# Side-chain replacements in a minibinder against phosphopantetheine adenylyltransferase

The target was bacterial phosphopantetheine adenylyltransferase.

Target sequence: MKTKAIYPGSFDPITFGHLDLLKRSRKLFDDLTIAVVVNPHKKALFTIDERVKMIKQATKGYGDIKVDKFDGLLVSYAKKVKANVIIRGLRAIADFEYEFQMALVNRSLNNQLDMVYMMPSVEYTYLSSSIVREVSSLGGDVSKFVPPFIVDRLKEKLKNA

Starting binder sequence: MKRKVYLISEEAAREILAEAFGGKEPESSEPPSPGSSSDTTPFIAKIEDEPDILIQVTARNAEEAREKIKSRLPVIEAKEER

Predicted starting complex, target first:
Amino acid sequence: MKTKAIYPGSFDPITFGHLDLLKRSRKLFDDLTIAVVVNPHKKALFTIDERVKMIKQATKGYGDIKVDKFDGLLVSYAKKVKANVIIRGLRAIADFEYEFQMALVNRSLNNQLDMVYMMPSVEYTYLSSSIVREVSSLGGDVSKFVPPFIVDRLKEKLKNA
Amino acid sequence: MKRKVYLISEEAAREILAEAFGGKEPESSEPPSPGSSSDTTPFIAKIEDEPDILIQVTARNAEEAREKIKSRLPVIEAKEER
């Protein structure tokens, strides 16, 4: 009777904002999967396999958390893995309004799928992977936003560009 | 440790989010919900001492919503907050 929850995202790369939400989600769900989205139409800084590896390393202290990758519709993936809950981070009220309306649509497609919305801690409210990538590409210090090993990965990846 | 979960109105949820984001809210974020012609509607809940988390389930009524929350989060006791 354990609820299976999934936390979907691109995680390019995973940030302290994501890790904060994952730590809080672990308190609510024993069966938690981080689901990395494969989007062939969007150029990612890190490959899907690199992102999965970094997530596994960053979450080592979080207990038994599964890391998976998927393409296509999130609802279809959730049904395939028999997940009951989607965890979503919110950054603004407009995000909640949009997600609320889309939940009505998704509900009619999968009645067993419910939502948990989490607002980031104040210090991570505007933190995103795209901001991390941009600051890092300009030579900025991102150590406040990602674990040290990811700072190193960003430097390596962007040096070769 | 068990945590209590309280059903709240959509308006109460907006107030929680507004306080969390400094009170800034887009003026154009008011979509009407005329499409709820089905027997179900979204219910929103908050977790005791976790102001940054909202739960949403779709159910026919508050009693069913509480049962879904108990099924999804069995270590949390659901309560109606009115």
């Amino acid at each position: 009777m354990k609820t299976k929850a999934i936390y979907p995202g691109s995680f390019d790369p995973i940030t302290f904002g994501h890790l904060d939400l994952l730590k809080r989600s672990r308190k609510l769900f024993d069966d938690l999967t981080i689901a990395v989205v494969v989007n062939p139409h969007k150029k990612a800084l890190f490959t899907i396999d690199e992102r999965v590896k970094m997530i596994k390393q960053a979450t080592k202290g979080y207990g038994d958390i599964k890391v998976d990758k998927f393409d296509g519709l999130l609802v279809s993936y959730a049904k395939k893995v028999k997940a009951n809950v989607i965890i979503r981070g919110l950054r603004a009220i407009a995000d909640f309004e949009y997600e609320f309306q889309m939940a009505l649509v998704n509900r009619s497609l999968n009645n067993q799928l419910d939502m948990v919305y989490m607002m980031p801690s104040v210090e991570y409210t505007y933190l995103s992977s795209s901001i991390v990538r941009e600051v890092s590409s300009l030579g900025g210090d991102v150590s406040k936003f990602v674990p040290p090993f990811i700072v190193d990965r960003l430097k390596e990846k962007l040096k070769n560009a | 440790m068990k945590r209590k979960v309280y059903l709240i109105s959509e308006e109460a949820a907006r107030e929680i989010l507004a306080e969390a984001f400094g009170g800034k809210e887009p003026e154009s974020s008011e979509p009407p919900s005329p499409g709820s012609s089905s027997d179900t509607t979204p219910f929103i809940a908050k977790i005791e001492d976790e102001p940054d988390i909202l739960i949403q389930v779709t159910a026919r009524n508050a009693e069913e919503a509480r049962e879904k929350i108990k099924s999804r989060l069995p270590v949390i006791e659901a309560k109606e907050e009115r």

All structures and effects on binding described here were computed, and none was tested by experiment.

## E10K, R14K and D52E

This mutant was predicted to be neutral, so the starting binder remained the reference, the design on which each mutant was built and judged. In the first helix, K10 turned a like-charge encounter with target E97 into a salt bridge, and K14 preserved the existing bridge to E97. In a loop, E52 retained the bridge to target R24. Opposing effects may have cancelled.

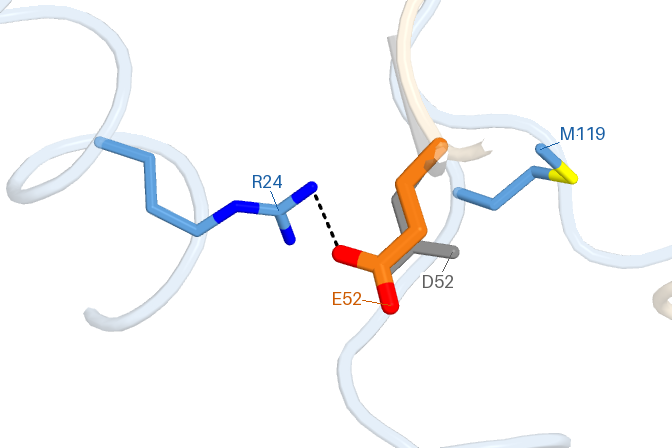
D52E beside target R24 and M119, with the old side chain gray, the new one orange and target residues blue. The close-ups each come from a single predicted structure, whose polar contacts are dashed; the text goes by what most predictions agree on, which may be fewer bonds.

## G23E

Computed binding went up with G23E, which became the reference. The loop glycine had made no consistent contact, whereas glutamate lay against target A92 and I93 and hydrogen-bonded to the I93 backbone. A carboxylate can accept a bond from an exposed backbone NH, which probably anchored the loop.

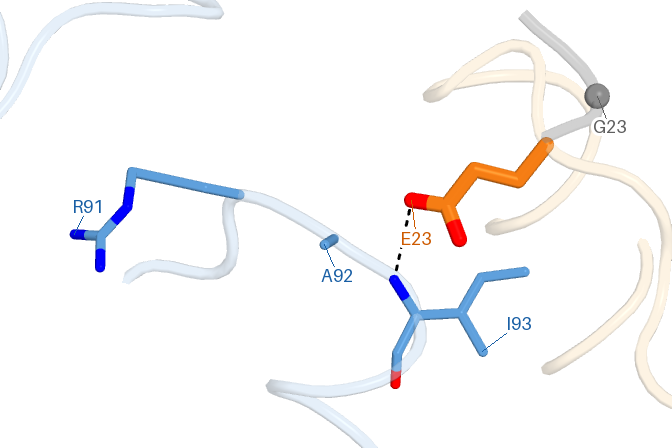
G23E with target R91, A92 and I93.

## I47L and V57I

The pair underperformed in silico and was dropped. L47, in the second strand, only grazed target L28, while I57, in the third, rested on target D114 as valine had. Binder L17 lost contact with target L90, but these small shifts offered no clear explanation.

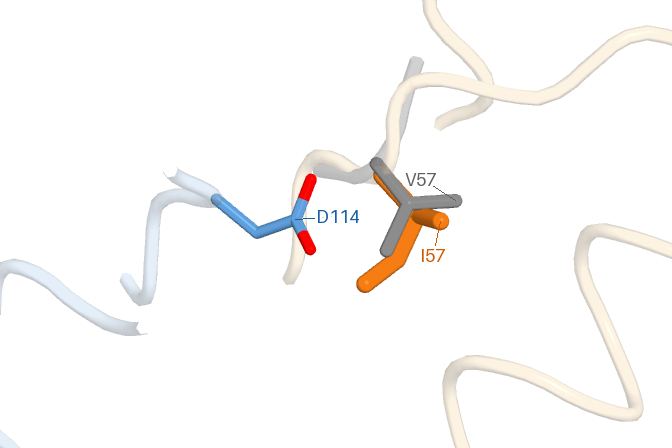
V57I next to target D114.

## E23K

Reversing this charge was expected to hurt, and E23 was retained. Lysine lost both the packing on target A92 and I93 and the backbone hydrogen bond. Its ammonium group cannot accept such a bond, supporting the inference that this site favored an acceptor.

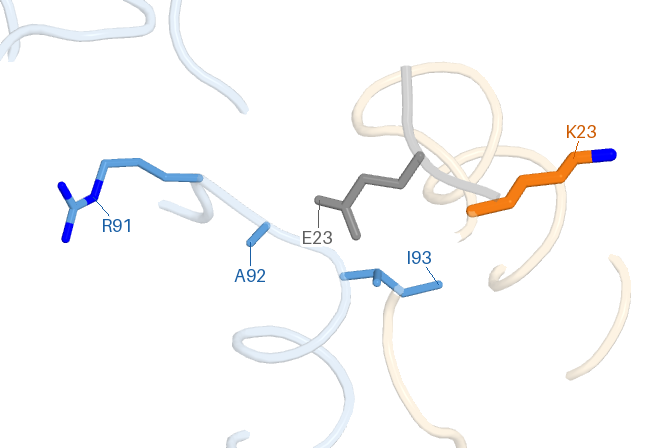
E23K with target R91, A92 and I93.

## R14V, L17W and L54Y

These replacements brought a large predicted loss and were discarded. In the reference, binder R14 had paired with target E97, L17 had nestled against target L90, F96 and M119, and L54 had lain along target Y117. The mutant could not be placed reliably on the target, so its contacts were unknown and no single replacement could be blamed.

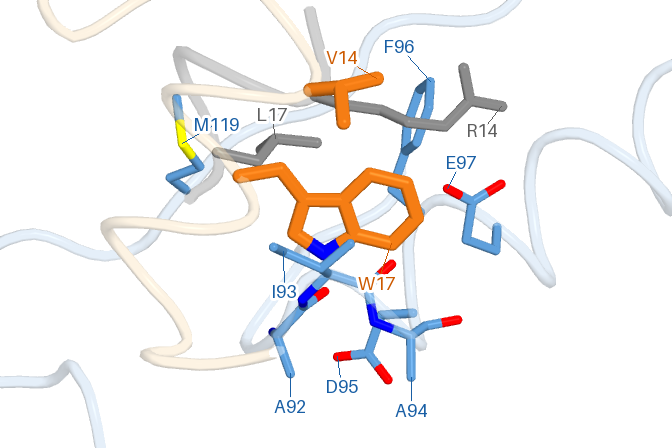
L17W and R14V laid onto the earlier design's pose, near target A92 to E97 and M119.

## L17F

On its own, L17F was predicted to be strongly deleterious, and leucine stayed. Again no trustworthy binding arrangement emerged. The hydrophobic space among target L90, F96 and M119 was probably too tight for an aromatic ring, which would also fit the preceding tryptophan mutant.

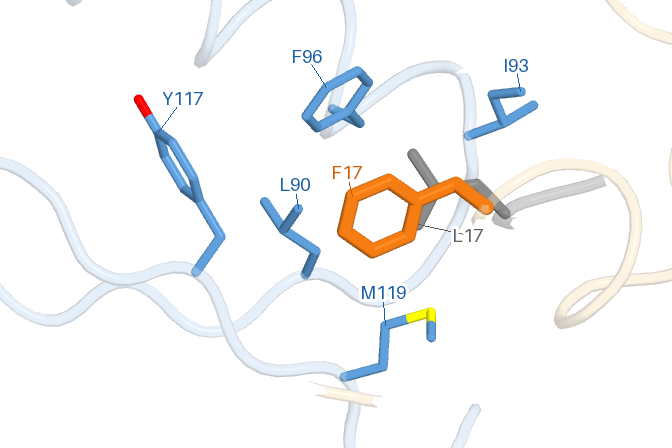
L17F with target L90, I93, F96, Y117 and M119.

## T58F

T58F outperformed the reference in silico and replaced it. Threonine in the third strand had touched target R107, while phenylalanine also reached target A103 and L104 and kept the backbone bond to D114. The ring probably covered nonpolar helix surface that threonine was too short to reach.

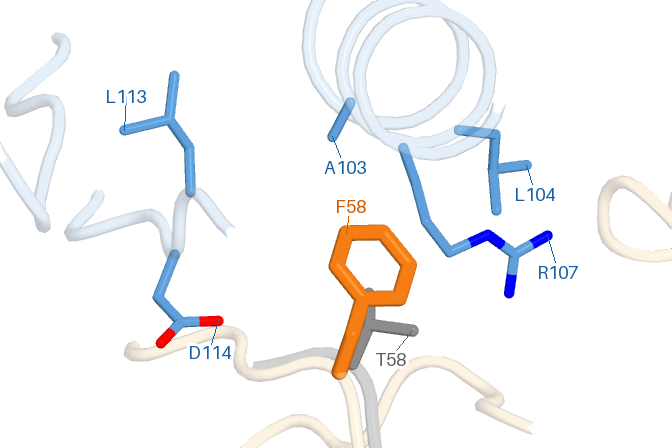
T58F with target A103, L104, R107, L113 and D114.

## R14K

Computed binding went down with R14K alone, so arginine was kept. Both residues touched target F96 and E97 and formed a salt bridge with E97, leaving the difference unexplained by contacts. Arginine's broad guanidinium group may have paired better, a benefit that the other replacements could have masked in the first mutant.

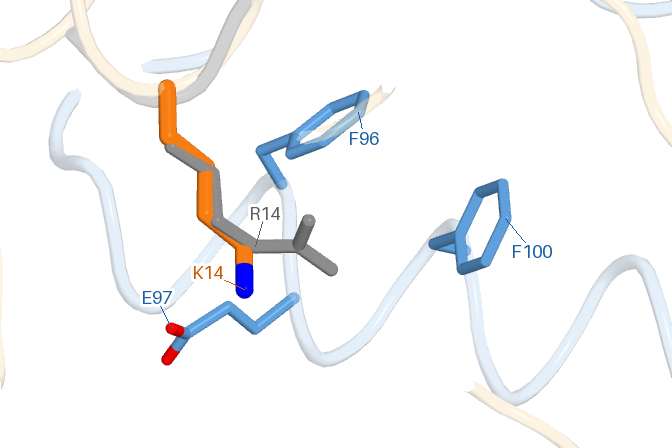
R14K with target F96, E97 and F100.

## V57Q

This replacement gave a predicted loss and was not adopted. Glutamine added a hydrogen bond to target D114, but binder F58 lost its backbone bond to D114, and binder K68 its salt bridge. Binder S71 also lost its backbone bond to target T3. The new bond apparently did not repay the disturbance around it.

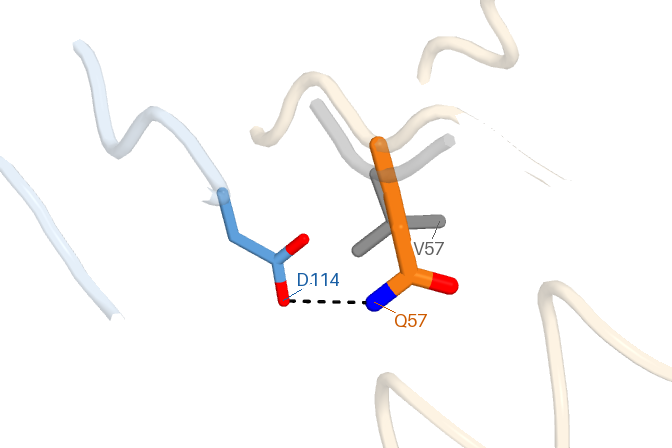
V57Q next to target D114.

## F21I, S38E and F58Y

The triple mutant underperformed badly in silico and was set aside. At the end of the first helix, I21 lost phenylalanine's contacts with target L90 and I93. Loop residue E38 touched target R107, as serine had, without forming a salt bridge. Y58 hydrogen-bonded to the target A103 backbone and reached N111 but left L104. Reduced hydrophobic packing was a plausible cause, though the replacements were not separated.

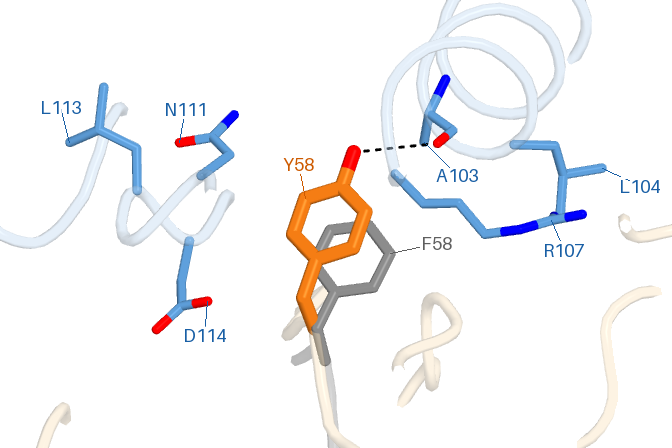
F58Y with target A103, L104, R107, N111, L113 and D114.

## D52G and K68R

Together these were predicted to be beneficial, and both entered the reference. G52 gave up side-chain packing on target M119 but kept the backbone bonds to R24 and M119, so aspartate seemed dispensable. In the second helix, R68 maintained the salt bridge with target D114 and added a bond to the target N111 backbone. Either that bond or glycine's freer backbone might have contributed.

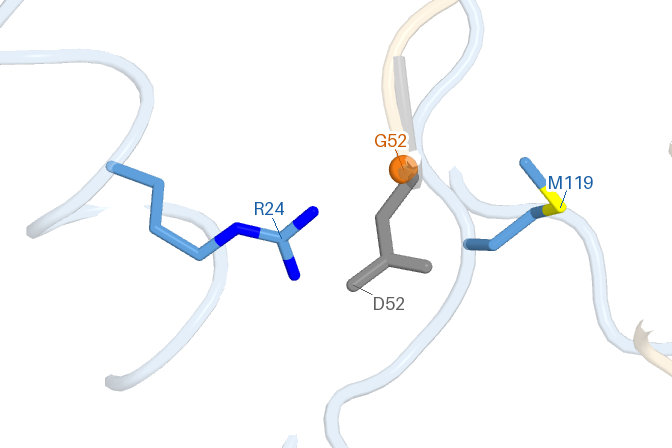
D52G with target R24 and M119.

## F21L and I44F

Computed binding was essentially unchanged, and the reference stood. L21 lost contact with target L90, while F44, in the second strand, packed against target F96 and F100, which isoleucine had only brushed. A gain at one site may have offset a loss at the other.

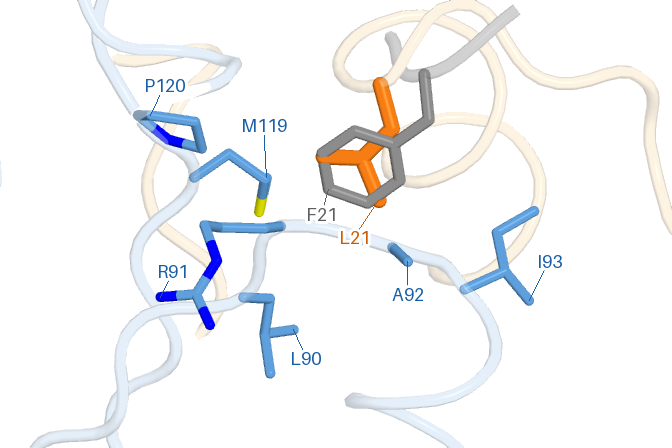
F21L with target L90, R91, A92, I93, M119 and P120.

## E10L, L17V and I44F

This combination was expected to help, and it became the reference. L10 removed an acidic group from beside target F100 and also reached F96, while F44 again met both rings. Although smaller than leucine, V17 added target L90 and I93 to its contacts with F96 and M119. Binder F21 left target I93 but reached P120 and T125. The helix may have seated more snugly, but the credit belonged to the three replacements jointly.

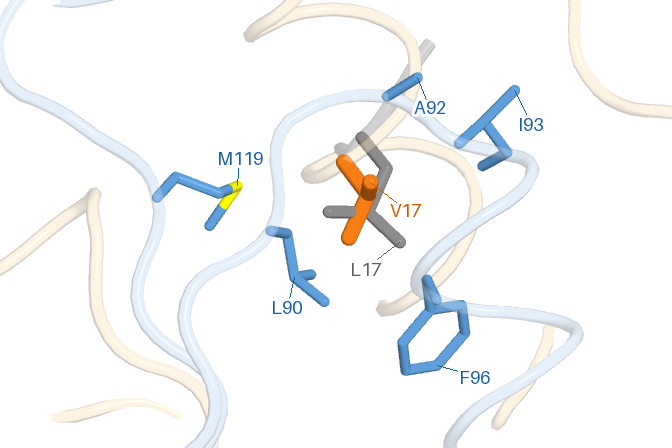
L17V with target L90, A92, I93, F96 and M119.

## F21Y

F21Y was predicted to be deleterious, so phenylalanine remained. Tyrosine exchanged packing on target L90 for a hydrogen bond to its backbone, and binder A20 lost contact with target M119. Accommodating the hydroxyl probably cost more than the bond returned.

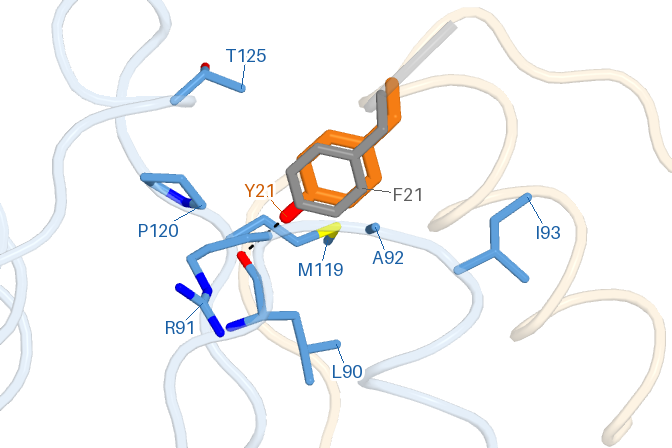
F21Y with target L90, R91, A92, I93, M119, P120 and T125.

## S71R

S71R was neutral in silico and was not carried forward. Both serine and arginine, in the second helix, bonded to target T3 through the binder backbone. The longer side chain found no partner, which probably explained the indifference.

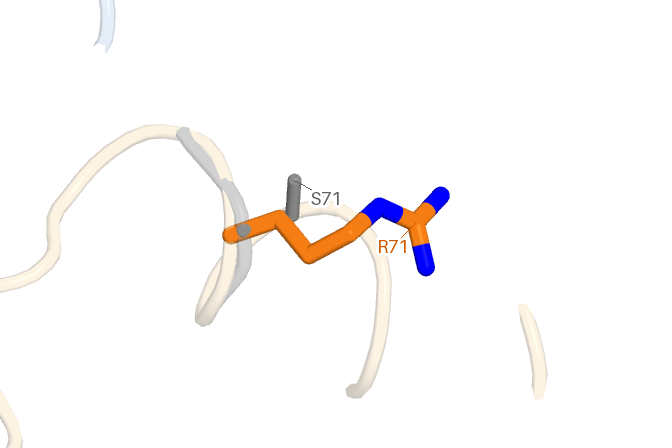
S71R, with no target residue close enough to be drawn.

## What the predictions favored

The best design carried E10L, L17V, G23E, I44F, D52G, T58F and K68R, and far outperformed the starting binder in silico.

Final binder sequence: MKRKVYLISLEAAREIVAEAFGEKEPESSEPPSPGSSSDTTPFFAKIEDEPGILIQVFARNAEEARERIKSRLPVIEAKEER

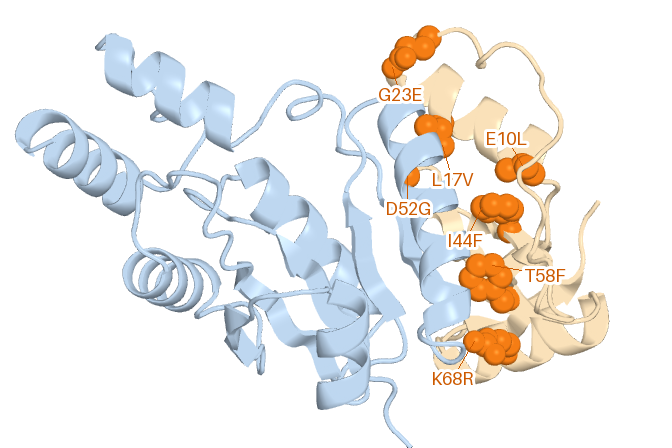
The final complex, with the target pale blue, the binder pale orange and side chains that differ from the start as orange spheres.

The predictions favored nonpolar side chains of suitable size over the target's hydrophobic surface. Binder L10 and F44, adopted together with V17, covered target F96 and F100. Position 17 suited a compact aliphatic residue, position 21 a phenylalanine near target L90 and M119, and position 58 a phenylalanine against target A103, L104 and R107.

Polar contacts framed this packing. Binder G52, L54 and Q56 paired through their backbones with target M119, Y117 and M115. The models favored glutamate at binder position 23 for the target I93 backbone and arginine at 14 for target E97, while binder R68 and R72 formed salt bridges with target D114.

The predictions argued against aromatic residues at binder position 17, lysine at 14 or 23, tyrosine at 21 and glutamine at 57. In the last two cases, a new hydrogen bond came at the expense of established contacts.